Antibody recognition of bacterial ribosomal protein uS17

The binder covers a surface built mainly from β-strands of uS17, a protein of the bacterial small ribosomal subunit. Aliphatic side chains lie among charged ones on this face, and exposed backbone groups offer hydrogen-bonding partners. The binder is an antibody Fv.

Target sequence: MPKRILVGTITSDKMDKSVTVLVERKVKHPLYGKIIRRSKKYHAHDENNTHKMGETVRIEETKPISKTKTWRVLDTVQASKGVAVEADIDVEAAAGSTT

Starting design: VH: EVQLVESGGGLVQPGGSLRLSCAASGFTFSNNAMNWVRQAPGKGLEWVGEIFRKGSGYTTHYAESVKGRFTISRDDSKNSLYLQMNSLKTEDTAVYYCARLYVDKGGGYSKDYLLSPWGQGTTVTVSS VL: DIVMTQTPLSLSVTPGQPASISCKSSQSLTYVKGKTFLNWVLQKPGQSPQRLIYEGSNRDSGVPDRFSGSGSGTDFTLKISRVEAEDVGVYYCMQYLGGSTFGQGTKLEIK

A model of the two together, with the target as the first chain:
Amino acid sequence: MPKRILVGTITSDKMDKSVTVLVERKVKHPLYGKIIRRSKKYHAHDENNTHKMGETVRIEETKPISKTKTWRVLDTVQASKGVAVEADIDVEAAAGSTT
Amino acid sequence: EVQLVESGGGLVQPGGSLRLSCAASGFTFSNNAMNWVRQAPGKGLEWVGEIFRKGSGYTTHYAESVKGRFTISRDDSKNSLYLQMNSLKTEDTAVYYCARLYVDKGGGYSKDYLLSPWGQGTTVTVSS
Amino acid sequence: DIVMTQTPLSLSVTPGQPASISCKSSQSLTYVKGKTFLNWVLQKPGQSPQRLIYEGSNRDSGVPDRFSGSGSGTDFTLKISRVEAEDVGVYYCMQYLGGSTFGQGTKLEIK
């Protein structure tokens, strides 16, 4: 079967080698035609514990890594604003120049 | 000053093997997913495959046309990307480029993180 | 695989005139958070490819502002407001949502 790839935002990074990813979709209501949002949480493997809450990531469907974990993190599409600021510029964050 | 330089191309018979290399300089190689793209004579660009950075577990993906025959690897200590090509077919004849096609924003900050360099290509000819 | 379809496959344009290239994907490349997994790439004669537009609409450094990318979902457009002789080459759209795939290419020539 082709592997699925989803895009979502990490909502928890507290578990070893695991993140929780919220994937939101816009779908057209079949009766009224208006756009509605659907969301689902996925548990994804983060082998090196490098992905943090607030990042937007791509996740890939895999063979089961554990009973509940059939996804892995591929990469970061958008850094977390809070985490990225802290990690990138300790001197600038202390000076208050970061957004 | 940012460079990707492919090497290892040549003439090989069908069923043979060849290993391509790509040397990177002038940017932070280890923070980037890297890609191989090929172009058959007179044809368009065809993606071959990708390898993600260490932080994403060095995951690899391949085009269906090469899956099972080609293997992508990297050596971050040497700033090098590799393509091992086995069971070569005449349809594999092409110029092979290494490239950074897109940004992994989780690889950390550097002033060069938006760059999208391509190499000059190395030619592989598969014929009897 | 996500299939990328370009139209037209060839353009012959008088200098100073506009050009427009369409790219359609078999799946949406725009996700709910507004990210677009589409790049435009130019290969000038005898040269390696180079990226022009990233994430659907952002020009790379050094790309003239006569180039613009637009679109969302499955439909994307590259426009050149006034074609110049240096714009000749083959233009590719490229997705990177799942693997990477290129359109067939659009050859731009000066008439």

All structures and binding effects are computed rather than measured, so experiments could tell a different story. Numbering runs sequentially along each chain and follows no antibody scheme. Binder residues carry the prefix VH or VL, and unprefixed residues belong to the target. Each candidate is compared with the parent sequence, the best design up to that point.

1. VL G98T adds a side chain in CDR-L3, where glycine only grazes I5 and R58. Predicted affinity is about the same, and the mutation is set aside. The threonine rests against I5, but this contact brings no evident advantage here.

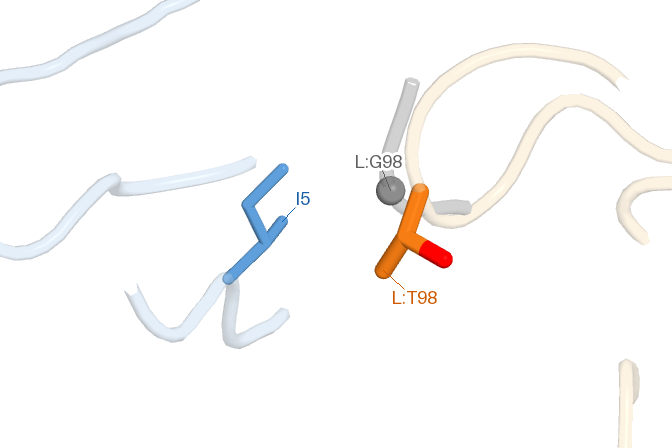
VL G98T beside I5, with the old residue in gray, the new one in orange and the target in blue. Each close-up shows one of several predicted models, with close polar atoms joined by dashes; the text goes by what most predictions agree on, which may be fewer bonds.

2. VL K35V replaces a CDR-L1 lysine that lies against V77. The candidate ranks higher and becomes the parent sequence. Valine touches both V77 and Q78, and the binder shifts, with VH T59 exchanging its contact with L74 for a hydrogen bond to E60. A compact nonpolar group probably suits V77 better than a flexible, charged one, although the rearrangement may also contribute.

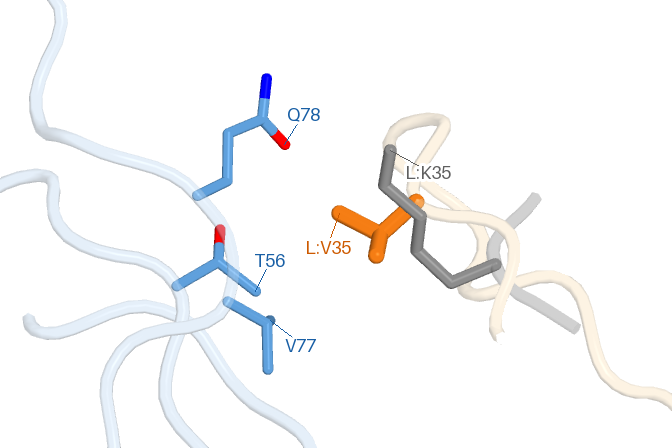
VL K35V with T56, V77 and Q78.

3. VL G98T returns, now alongside VL V35, at a glycine that still only brushes I5 and R58. This time it is predicted to strengthen binding and is carried forward. Threonine again meets I5, while the pose moves and VL Y31 loses a hydrogen bond to T9. Since the same local contact made no difference earlier, its value seems to depend on the setting created by VL K35V.

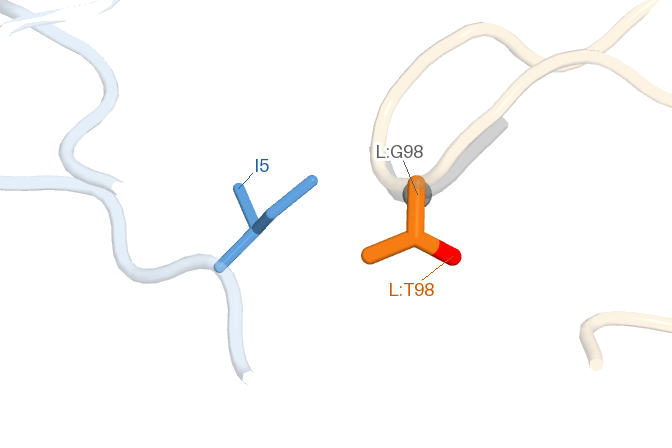
VL G98T and the neighboring I5.

4. VH Y102R puts a positive charge in CDR-H3, where tyrosine makes glancing contact with R58 and D75. Predicted affinity is far lower. The arginine presses against R58, the binder moves, and contacts of VH H61 with E60 and VL V32 with R25 disappear. Repulsion between the two arginines is the likely cause, apparently unrelieved by the nearby D75.

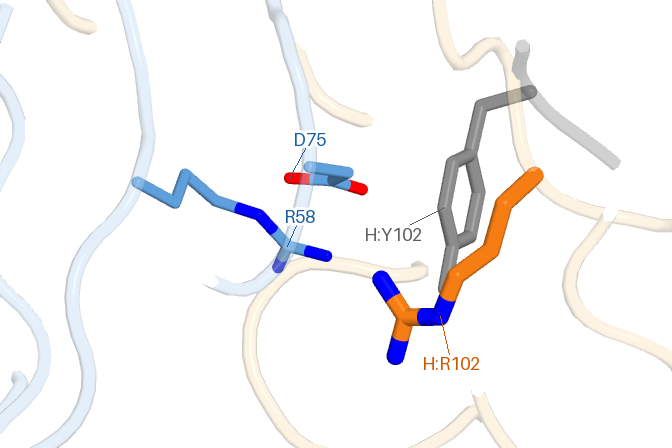
VH Y102R with R58 and D75.

5. VH Y113Q exchanges a CDR-H3 ring that rests on E92 for an amide. The ranking is essentially unchanged, and the parent sequence stays. Glutamine finds no lasting partner on the target, which suggests that the E92 contact contributes little.

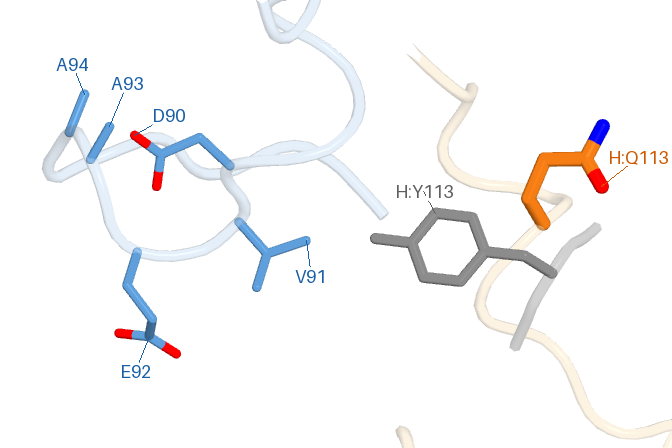
VH Y113Q and the target segment from D90 to A94.

6. VL T98K places a long, charged side chain where threonine sits against I5. The mutation is computed to be roughly neutral and is not kept. Lysine scarcely reaches I5, while VH H61 gains contact with L74 and VH K111 with D88. Either these gains compensate, or close packing on I5 is not essential.

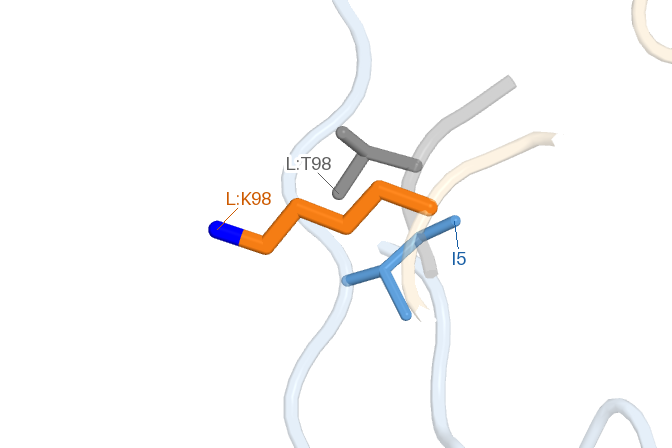
VL T98K next to I5.

7. VH F52I substitutes a branched aliphatic group for the CDR-H2 ring that contacts R58 and L74. This candidate is a poorer predicted binder. Isoleucine retains only the L74 contact, and a new hydrogen bond from VH Y102 to R58 does not make up the difference. The shorter side chain probably fills the space less well.

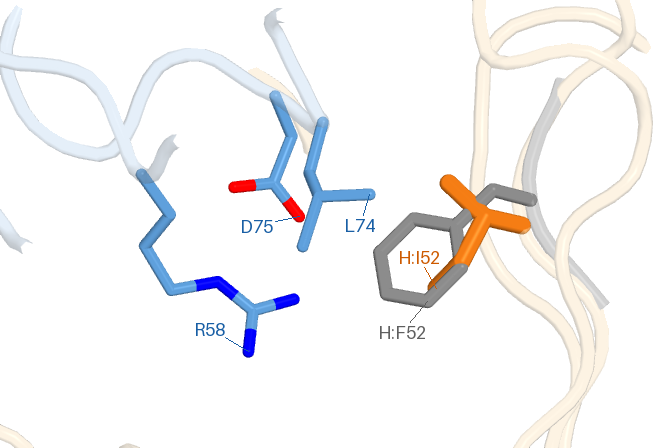
VH F52I with R58, L74 and D75.

8. VH F52M replaces the same ring, against R58 and L74, with an unbranched side chain. It ranks about level with the parent sequence, which is retained. Methionine lies along L74 and D75, and VH Y102 again bonds to R58. Both methionine and isoleucine give up direct contact with R58, so reach and flexibility more plausibly explain the difference between them.

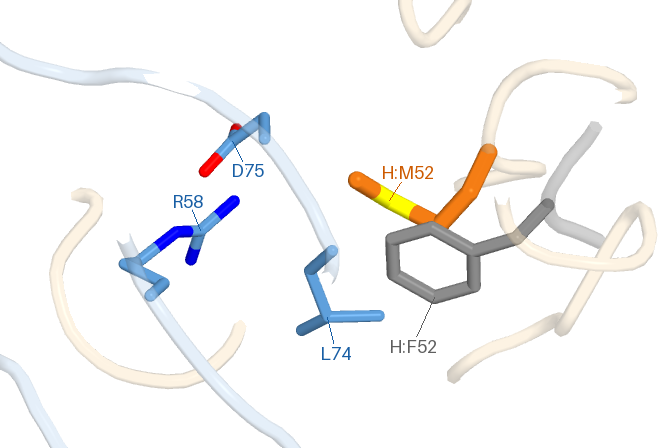
VH F52M near R58, L74 and D75.

9. VH Y113S shortens the residue that leans on E92 to a serine. Predicted affinity hardly changes, and tyrosine stays. Serine makes no persistent target contact, again suggesting that the E92 contact is dispensable. VH S56 also loses its hydrogen bonds to the V73 and L74 backbone, and the contacts do not explain why this costs so little.

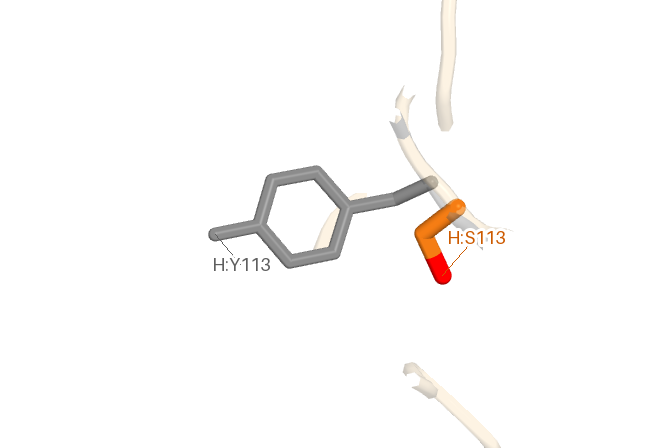
VH Y113S, with the previous binder superimposed on the new pose and no target residue near enough to draw.

10. VH F52T brings a small polar residue to the site where phenylalanine meets R58 and L74. It is computed to be strongly unfavorable. Threonine only skims L74, the pose changes, and VH S56 loses its bond to the V73 backbone, although VH Y102 gains one to R58. Taken with isoleucine and methionine, this points to a need for nonpolar bulk with sufficient reach.

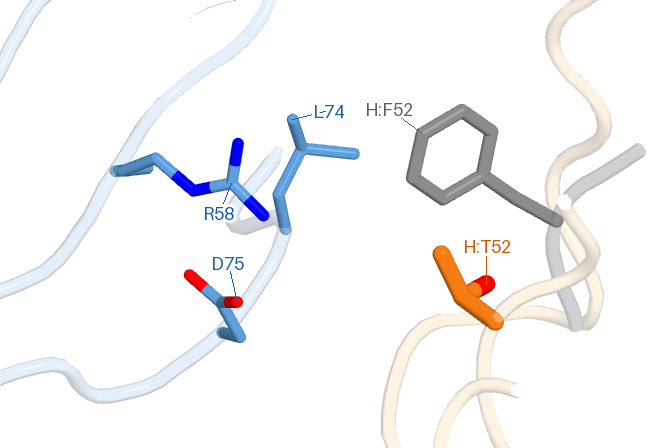
VH F52T alongside R58, L74 and D75.

11. VH S56Y enlarges a CDR-H2 serine that touches L74 and hydrogen-bonds to the backbone of V73 and L74. The candidate ranks far lower. Tyrosine bonds to H51 and contacts H51, V73, L74 and D75, but the backbone bonds are gone. The binder shifts and VH R53 loses its bond to H51, while VH H61 reaches L74 and VL Y31 bonds to T9. Broader contact apparently cannot replace a small hydroxyl group fitted closely to the backbone.

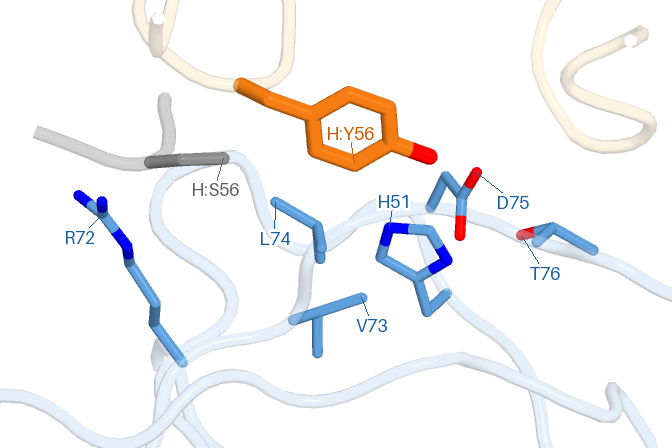
VH S56Y with H51 and the strand from R72 to T76.

12. VL Y54V alters a framework tyrosine that has no consistent contact with the target. Predicted binding is much the same, so the parent sequence stands. Valine likewise has no steady partner. The pose adjusts, with VH Y102 bonding to R58 and VH H61 no longer packing against E60, changes that may be minor or may cancel.

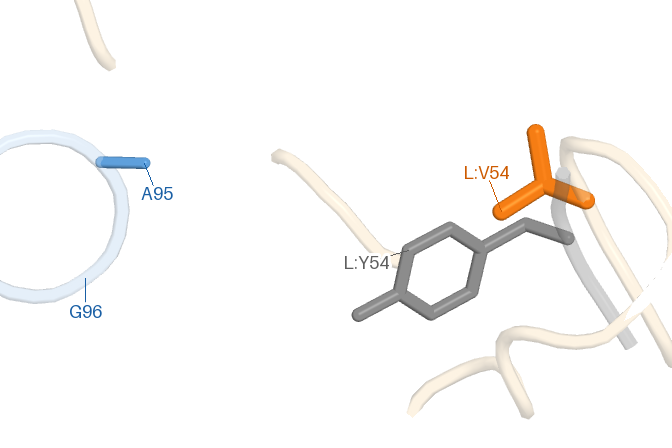
VL Y54V with A95 and G96.

13. VL K33N introduces a short neutral amide in CDR-L1, where lysine lightly touches T9, E24 and Q78. The result is a better predicted binder, which becomes the parent sequence. Asparagine hydrogen-bonds to T56 and Q78, and VL Y31 gains bonds to the backbone of L22 and E24. VH T59 takes over from VH H61 in packing against E60. The amide probably anchors the loop in a position that also suits its neighbors.

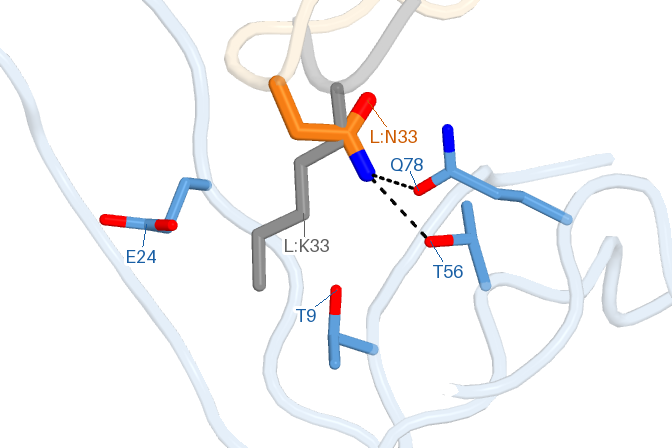
VL K33N among T9, E24, T56 and Q78.

14. VL F37Y adds a hydroxyl to the CDR-L1 ring seated against V7, R58 and V77. It is predicted to weaken binding greatly. The ring keeps the same partners, but the binder moves: VH T59 loses its hydrogen bond and packing with E60, and VL Y31 leaves G8. New contacts of VH T59 with L74 and VH H61 with E60 do not compensate. The hydroxyl may be hard to accommodate in this largely nonpolar site.

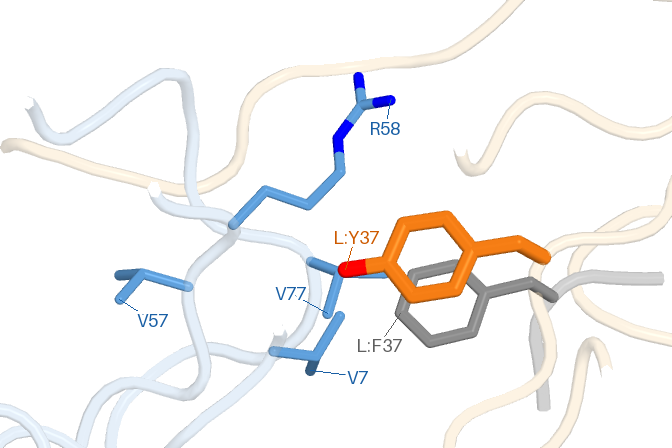
VL F37Y with V7, V57, R58 and V77.

15. VH S56R sets a long cationic side chain in place of the serine bonded to the V73 and L74 backbone. Predicted affinity is much lower. No reliable binding arrangement emerges, so new contacts cannot be assigned. As with tyrosine, excess size is a plausible cause.

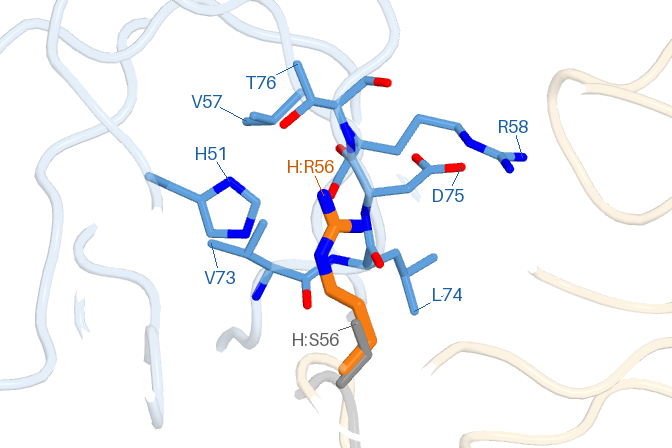
VH S56R superimposed on the earlier design's pose, with H51, V57, R58 and V73 to T76.

Candidate 13, carrying VL K33N/K35V/G98T, is the best of the series. It ranks far higher than the starting design, and its interface is predicted with moderate confidence.

Final design: VH: EVQLVESGGGLVQPGGSLRLSCAASGFTFSNNAMNWVRQAPGKGLEWVGEIFRKGSGYTTHYAESVKGRFTISRDDSKNSLYLQMNSLKTEDTAVYYCARLYVDKGGGYSKDYLLSPWGQGTTVTVSS VL: DIVMTQTPLSLSVTPGQPASISCKSSQSLTYVNGVTFLNWVLQKPGQSPQRLIYEGSNRDSGVPDRFSGSGSGTDFTLKISRVEAEDVGVYYCMQYLTGSTFGQGTKLEIK

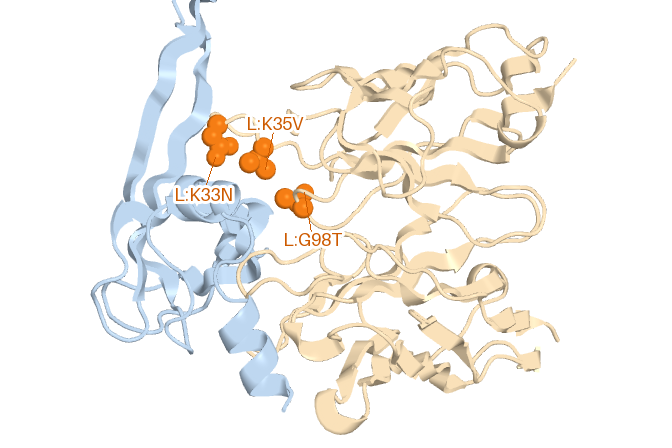
The final complex, with the target in pale blue, the binder in pale orange and the side chains of VL K33N/K35V/G98T as orange spheres.

The predictions favor a binder that combines nonpolar packing on V7, L74 and V77 with hydrogen bonds to the target's backbone. Near L74, they call for phenylalanine or methionine at VH 52 and a small hydrogen-bonding serine at VH 56. Around V77 and Q78, they favor phenylalanine at VL 37, a compact valine at VL 35 and asparagine at VL 33. At VL 98, threonine helps once VL V35 is present, and lysine does about as well.

The modelled interface also includes bonds from VH D104 and VH K105 to the T76 backbone, from VL Y31 to the L22 and E24 backbone, from VH T59 and VH H61 to E60, and from the CDR-L3 backbone to R58, although no candidate tests these directly. VH 113 and VL 54 tolerate the replacements tried. The changes to avoid, by these predictions, are a positive charge at VH 102 beside R58, bulk at VH 56, short β-branched residues at VH 52 and a hydroxyl on the ring at VL 37.